# Design review: a minibinder against an Actinomycetes CBS domain-containing protein

The starting design is an 89-residue minibinder that lays its second and third helices, and the loop between them, against a CBS domain-containing protein from Actinomycetes.

Target sequence: MPLELHDDTATLVGVVTVDEVEQLVGWLRAARKPKVSLRRCNHLHTGALQALLLFKPKISAAPNNAFLAAQVLPLLDSSQRNRR

Starting design: SEEERQKEALEVLKEELEKIEKDEGVSERAKKVFKIFVIDYAQSHIFSIKDYIKGLKIIKKELEKIEEDDKEQVIKVLEILEKILEEFA

Predicted complex (target, then binder):
């Protein structure tokens, strides 16, 4: 399953496609302190990336994937609002 | 072919990103939204142009449901992305 959802924790696995975006957004909106693991994620459809940027969950585990770690995670970290 | 259309759309996306990044009227968050789309689009060979359009429509719809300071700026850049891709779908 590319999207493993629990109460306040989501694990994104493999390739997250457009098919998962609505479920991810709904979960992000409902969770109190959402945390998202990218450790096992290899690719995110832009809808999922935009959801992470807009809802600003904590990234509980950094991606192992080199592109996500180098290019995507820094943009998401600057959107985290646990400072201020 | 889908692949050729994807390459053509990418060139337009890159040109528009340069304009967006220089536009002082566009918020930093809206610039980031545009930039992360282009970066992701440039790397991906998995999704079709139509799949990307579907994702942009979903995010725009969900953003309209929340209150954010520069929401209209973010919606505007999402619409620019969508219009560019629609020319190649």
């Amino acid at each position: 399953m590319p999207l493993e959802l629990h109460d306040d924790t989501a694990t994104l696995v493999g390739v997250v496609t457009v098919d998962e975006v609505e479920q991810l957004v709904g979960w992000l909106r409902a969770a109190r302190k959402p945390k998202v693991s990218l450790r096992r994620c290899n690719h995110l459809h832009t809808g999922a990336l935009q959801a992470l940027l807009l809802f600003k969950p904590k990234i509980s585990a950094a991606p192992n994937n080199a592109f996500l770690a180098a290019q995507v995670l820094p943009l998401l970290d600057s959107s985290q609002r646990n400072r201020r | 072919s889908e692949e050729e259309r994807q390459k053509e759309a990418l060139e337009v996306l890159k040109e528009e990103l340069e304009k967006i990044e220089k536009d002082e009227g566009v918020s930093e968050r809206a610039k980031k939204v545009f930039k992360i789309f282009v970066i992701d689009y440039a790397q991906s060979h998995i999704f079709s142009i139509k799949d990307y359009i579907k994702g942009l429509k979903i995010i725009k719809k969900e953003l309209e449901k929340i209150e954010e300071d520069d929401k209209e700026q973010v919606i505007k850049v999402l619409e620019i992305l969508e219009k560019i891709l629609e020319e190649f779908a």

The binder's second helix covers target Thr46, Gln50, Leu53, Phe67 and Leu75. Its loop sits by target His43 and His45, and its third helix runs past target Val18, Glu22 and Arg29. All structures and binding outcomes here are computed, and none has been tested by experiment.

## 1. Ile66 to Met

Binder Ile66, just past the third helix, has no stable contact with the target. The Met66 variant is predicted to bind about as strongly as the start. Methionine reaches target Phe55, but binder Ser44 loses its hydrogen bond to target His43, perhaps cancelling the benefit. The starting design stays.

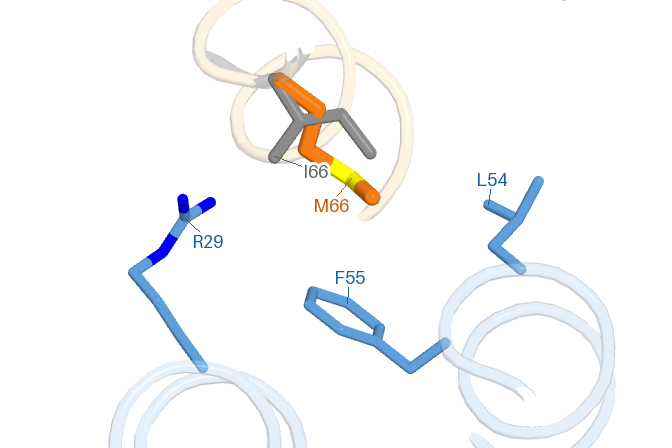
Ile66 to Met, with the old side chain gray, the new one orange, and target Arg29, Leu54 and Phe55 blue. Here and below, any dashes link polar atoms that lie close in one sampled model; some don't hold up in repeat predictions, and the text doesn't count them.

## 2. Gly55 to Phe

Gly55, in the binder's third helix, grazes target Val18, His45 and Gly47. Introduced into the best design so far, phenylalanine produces a predicted loss in binding. The mutant cannot be placed reliably, possibly because the ring has no room.

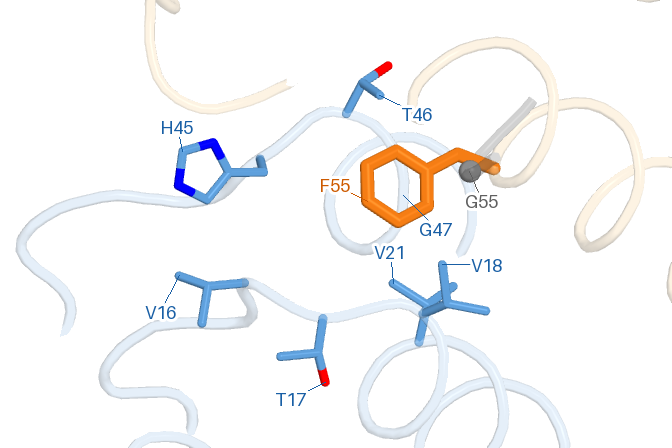
Gly55 to Phe beside target Val18, His45 and Gly47.

## 3. Phe37 to Leu and Glu62 to Asp

Binder Phe37 rests on target Thr46, while binder Glu62 touches target Val25 and forms a salt bridge with target Arg29. The pair is expected to lower affinity. No dependable binding mode emerges, though either shorter side chain might fall short of its partners.

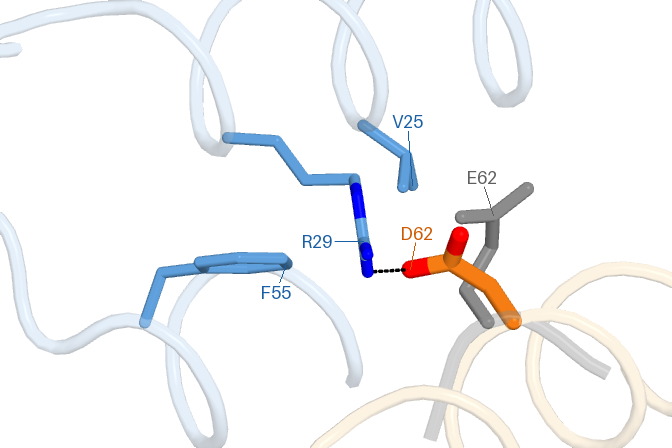
Glu62 to Asp beside target Val25, Arg29 and Phe55.

## 4. Gly55 to Met

Methionine replaces binder Gly55, which skims target Val18, His45 and Gly47. The predicted affinity trails that of the best design so far. The complex is again uncertain, suggesting that even a flexible side chain of this size is too much here.

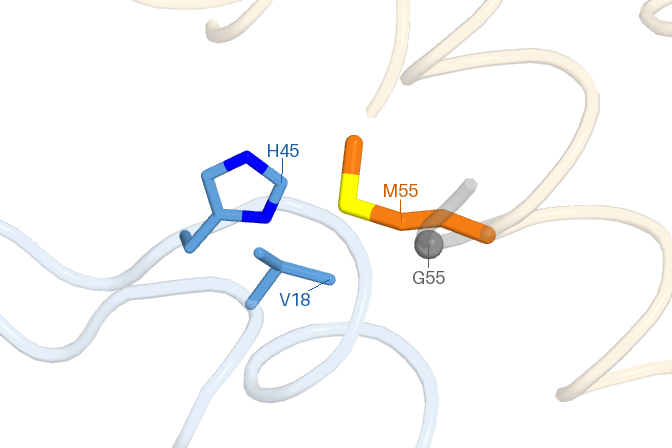
Gly55 to Met beside target Val18 and His45.

## 5. Gln43 to Asn and Ile66 to Met

Gln43 ends the binder's second helix against target Phe67, and binder Ile66 has no steady partner. For this binder, the pair is predicted to help binding greatly, and both changes carry forward.

Asn43 keeps target Phe67, Met66 meets target Phe55, and binder Ile36 gains target Leu53, although binder Ser44 again loses its hydrogen bond. Since Met66 alone is neutral, the shorter amide probably supplies the gain, by itself or in concert with methionine, perhaps by letting the helix settle closer.

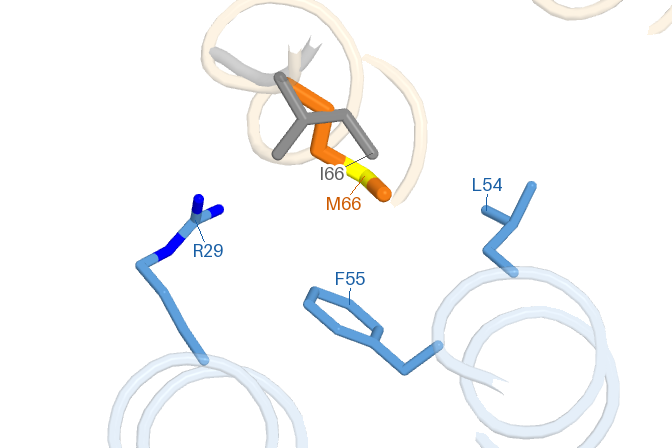
Ile66 to Met beside target Arg29, Leu54 and Phe55.

## 6. Leu56 to Asn

Leu56, in the binder's third helix, only brushes target Gln50. The Asn56 variant is predicted to bind less strongly than the best design so far. Asparagine brushes the same residue, so the contacts do not explain the loss, though its low helix propensity may matter.

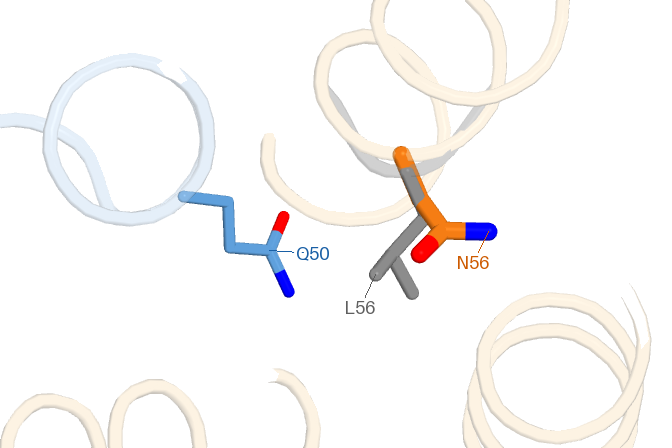
Leu56 to Asn beside target Gln50.

## 7. Phe37 to Met and Lys65 to Ala

Binder Phe37 covers target Thr46, and binder Lys65 lies against the similarly charged target Arg29. Introduced into the best design so far, these changes produce a large predicted loss in binding. With no trustworthy model of the complex, one can only infer that lost packing may outweigh any relief of repulsion.

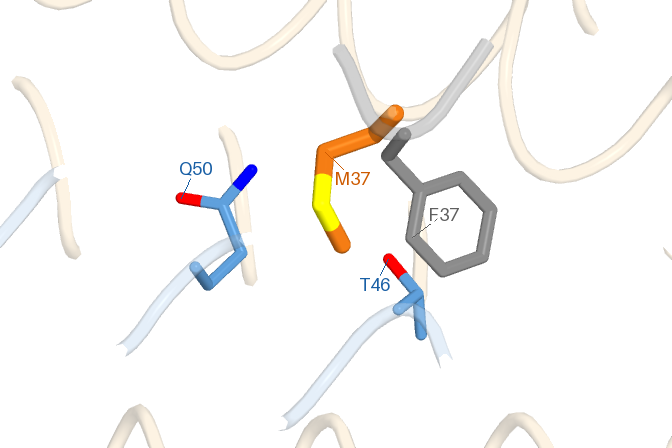
Phe37 to Met beside target Thr46 and Gln50.

## 8. Ile39 to Met and Lys54 to Tyr

Binder Ile39, in the second helix, touches target Phe67, and binder Lys54, in the third, touches target Val18. The changes are expected to lower affinity sharply. The mutant finds no convincing placement, leaving the cause unresolved.

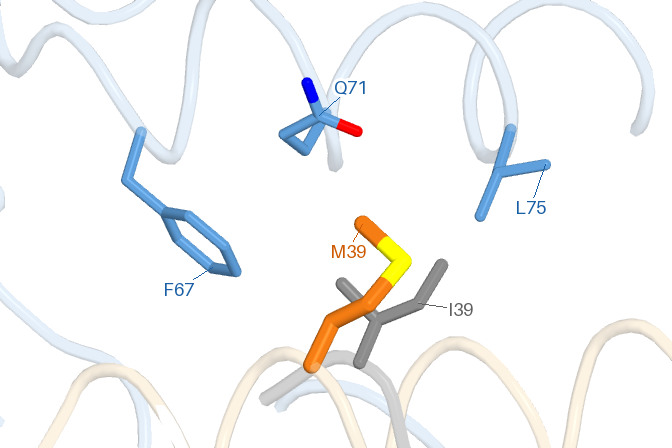
Ile39 to Met beside target Phe67, Gln71 and Leu75.

## 9. Ile36 to Leu and Tyr52 to Phe

Binder Ile36 sits among target Leu49, Leu53 and Leu75, while binder Tyr52 leans on target Thr46. The pair's predicted affinity falls far behind that of the best design so far.

Leu36 trades target Leu53 for Val72, and Phe52 keeps its partner. Binder Asp40 gains a hydrogen bond to the target Thr46 backbone, while binder Val33 stops packing against target Gln50. These modest shifts leave the size of the loss unexplained, though the missing hydroxyl may contribute.

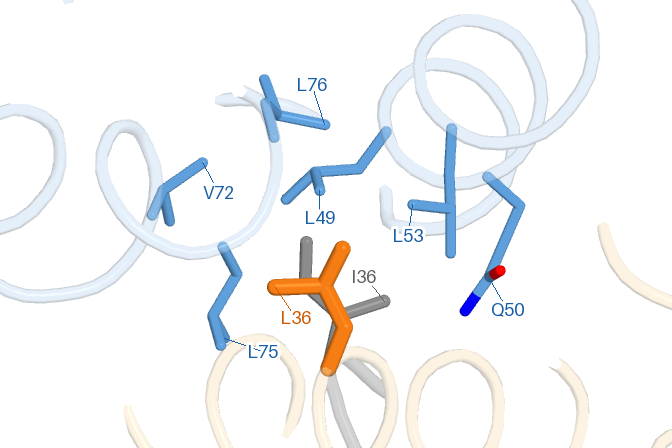
Ile36 to Leu among target Leu49, Leu53, Val72 and Leu75.

## 10. Ile36 to Leu and Glu62 to Phe

Binder Ile36 occupies the target's leucine patch, and binder Glu62 touches target Val25 while holding target Arg29 by a salt bridge and a backbone hydrogen bond. For this binder, the pair is predicted to hinder binding. Leu36 adds target Val72, and Phe62 lies on target Glu22 and Val25. Losing the charge pair is a plausible cause, but neither change is isolated.

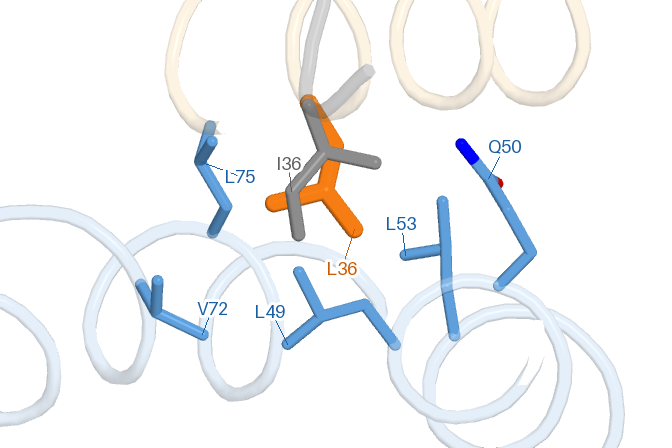
Ile36 to Leu beside target Leu49, Gln50, Leu53, Val72 and Leu75.

## 11. Phe37 to Asp and Tyr52 to Phe

Binder Phe37 and Tyr52 both press on target Thr46. This variant is expected to bind much less strongly. Asp37 hydrogen-bonds to target Thr46 and Gln50, and Phe52 stays in contact. The new bonds may not repay the cost of burying a charge, and the lost hydroxyl is again a suspect.

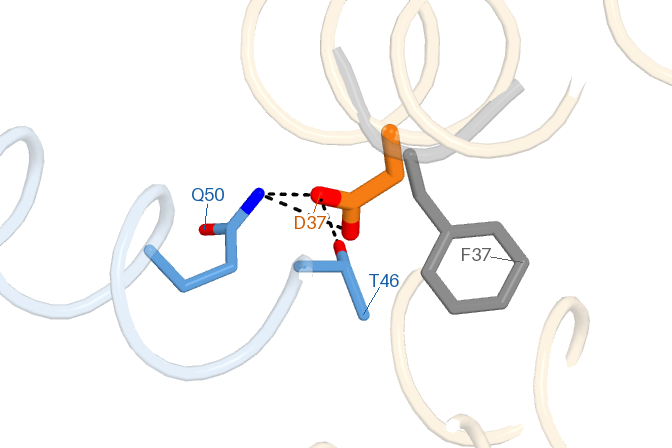
Phe37 to Asp beside target Thr46 and Gln50.

## 12. Val33 to Gly and Ile39 to Met

Binder Val33 fits against target Gln50 and Leu54, and binder Ile39 against target Phe67. Introduced into the best design so far, the pair produces a large loss in modelled binding. Gly33 retains only the backbone hydrogen bond to target Gln50, and Met39 shifts to target Gln71. Glycine probably leaves a gap and loosens the helix, though Met39 may share the blame.

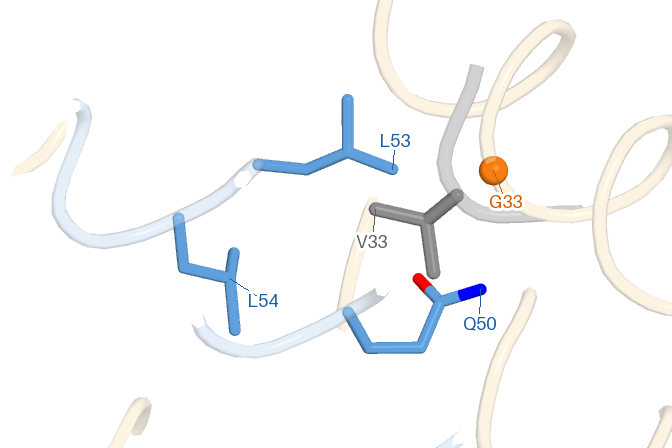
Val33 to Gly beside target Gln50, Leu53 and Leu54.

## 13. Ile46 to Pro and Phe47 to Asp

In the binder's loop, Ile46 touches target His43, and Phe47 covers target Thr17 and His45. The changes are expected to lower affinity substantially. Pro46 has no lasting contact, and Asp47 keeps only target His45. Proline may distort the loop as well as giving up isoleucine's packing.

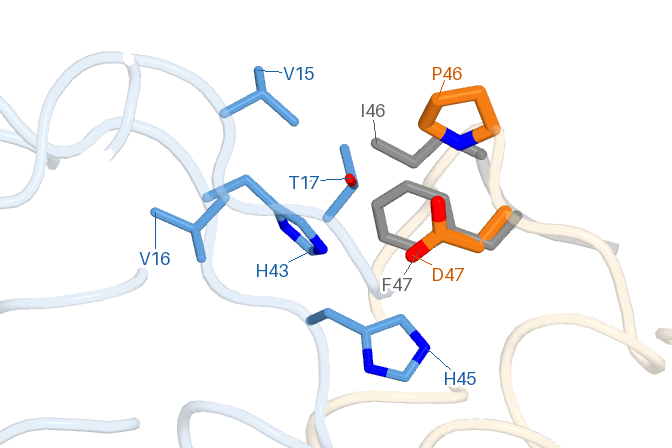
Ile46 to Pro and Phe47 to Asp near target Thr17, His43 and His45.

## 14. Tyr52 to His

Tyr52, early in the binder's third helix, rests on target Thr46. The predicted affinity conferred by histidine far exceeds that of the best design so far, and the change is kept.

His52 both packs against and hydrogen-bonds to target Thr46, whose backbone gains a bond from binder Asp40. Binder Phe37 adds target Gln50, and binder Ile39 moves from target Phe67 to Gln71. A compact polar ring seems to suit this threonine, consistent with the poor showing of both Phe52 mutants.

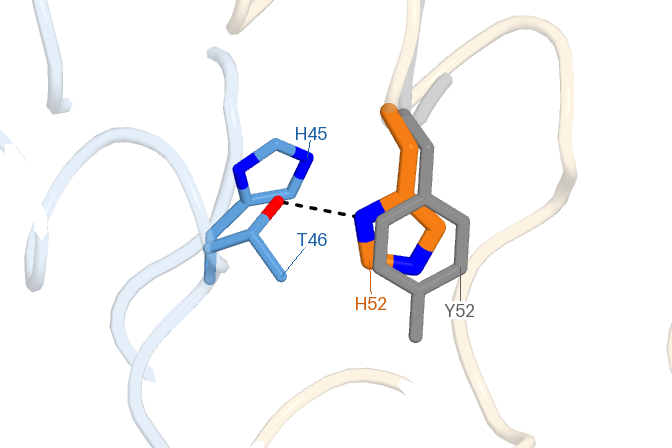
Tyr52 to His beside target His45 and Thr46.

## 15. Asp51 to Met and Ile58 to Val

Binder Asp51 makes a backbone hydrogen bond with target His45, and binder Ile58 contacts target Val21 and Glu22. For this binder, the pair is predicted to hinder binding severely. No reliable complex results, but either change could weaken the third helix's seating.

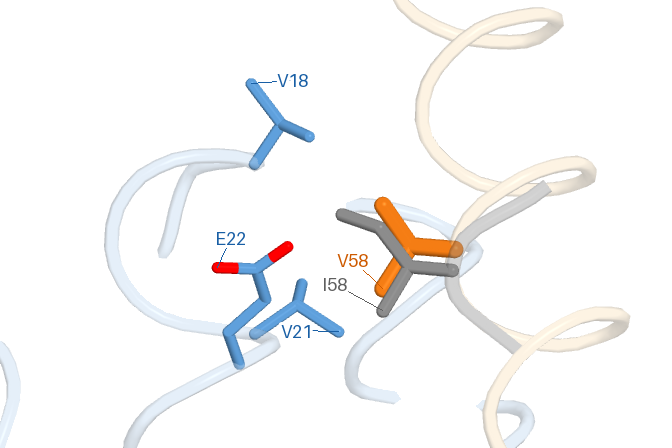
Ile58 to Val beside target Val18, Val21 and Glu22.

## 16. Lys32 to Thr and Asp40 to Leu

Binder Lys32 lies on target Leu53 and hydrogen-bonds to target Ser78. Binder Asp40 bonds to the target Thr46 backbone and touches target Leu49. This variant is predicted to bind less strongly. Thr32 scarcely reaches the target, while Leu40 adds target Phe67. Both hydrogen bonds disappear, and the added packing apparently does not compensate.

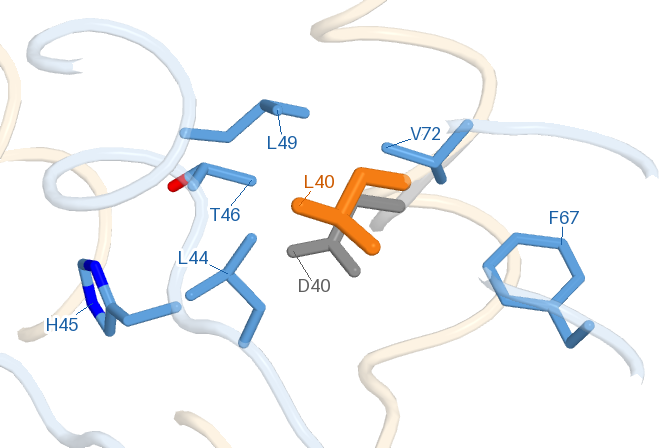
Asp40 to Leu beside target Thr46, Leu49 and Phe67.

## 17. Phe47 to Asp and Leu63 to Val

Binder Phe47 now covers target Val15, Thr17 and His45, while Leu63, in the binder's third helix, has no stable partner. Introduced into the best design so far, the pair produces a predicted gain in binding and carries forward.

Asp47 hydrogen-bonds to target His43 and stays on target His45. Val63 grazes target Leu54, which binder Arg29 now contacts, no longer close to the positive target Lys56. Either change could be responsible. The result also points toward proline as the problem in mutant 13, although the backgrounds differ.

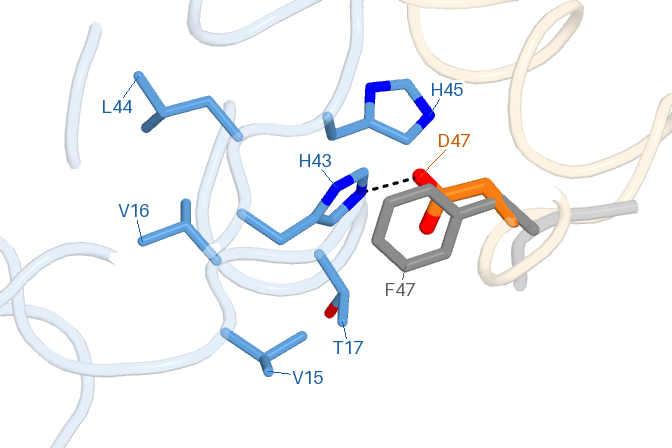
Phe47 to Asp beside target Val15, Thr17, His43 and His45.

## 18. Ile36 to Ala and Phe37 to Leu

Binder Ile36 touches target Leu49 and Leu75, and binder Phe37 touches target Thr46 and Gln50. The pair is expected to leave affinity roughly intact, and is not adopted. Ala36 keeps only target Leu49, and Leu37 only target Thr46, while binder Val63 settles onto target Leu54. The contacts do not readily explain this tolerance.

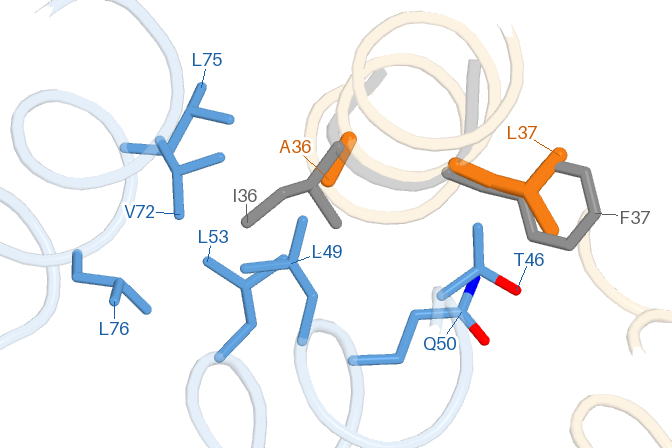
Ile36 to Ala and Phe37 to Leu near target Thr46, Leu49, Gln50 and Leu75.

## 19. Asp40 to Thr and Ile58 to Lys

Binder Asp40 bonds to the target Thr46 backbone, and binder Ile58 lies on target Val21 and Glu22. The pair's predicted affinity about equals that of the best design so far, which stays. Thr40 keeps its packing without the hydrogen bond, while Lys58 holds target Val21 and forms a salt bridge with target Glu22. The loss and gain may offset each other.

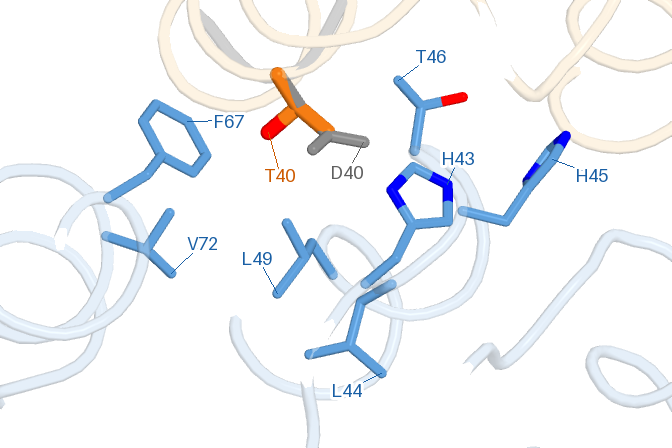
Asp40 to Thr beside target Thr46, Leu49 and Phe67.

## What this target wants from a binder

The best design overall is mutant 17, predicted to bind far better than the start through a confidently modelled interface. It carries Gln43 to Asn, Phe47 to Asp, Tyr52 to His, Leu63 to Val and Ile66 to Met.

Final design: SEEERQKEALEVLKEELEKIEKDEGVSERAKKVFKIFVIDYANSHIDSIKDHIKGLKIIKKEVEKMEEDDKEQVIKVLEILEKILEEFA

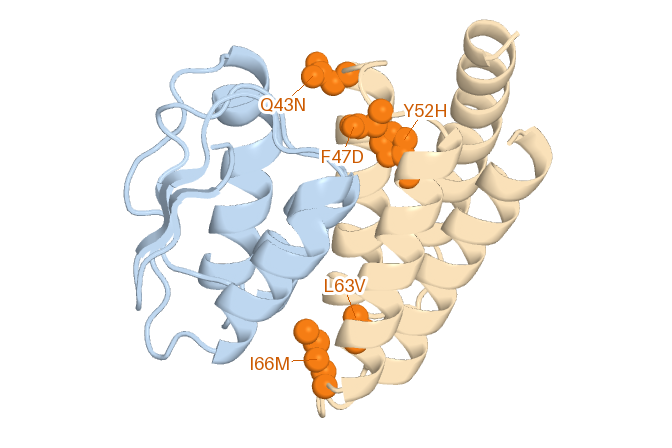
The final complex, with the target pale blue, the binder pale orange and side chains that differ from the start as orange spheres.

The predictions favor compact polar partners for the target stretch from His43 to Thr46. Binder His52 has the clearest support, with Asp40, Asp47 and Asp51 supplying neighboring hydrogen bonds. Asp47 is favored together with Val63, and Asn43, against target Phe67, together with Met66, against target Phe55.

Around this center, the favored designs keep nonpolar side chains at binder positions 33, 36, 37, 39, 46 and 59, although 36 and 37 can shrink together in the final design. At the edges, they keep binder Lys32 on target Ser78 and binder Glu62 on target Arg29. Binder position 58 accepts isoleucine, or lysine alongside Thr40.

The predictions disfavor bulk at binder Gly55 and asparagine at binder Leu56. On the weaker evidence of paired changes, they also argue against giving the binder glycine at 33, aspartate at 37, methionine at 39, proline at 46 or phenylalanine at 52, and against replacing its Glu62.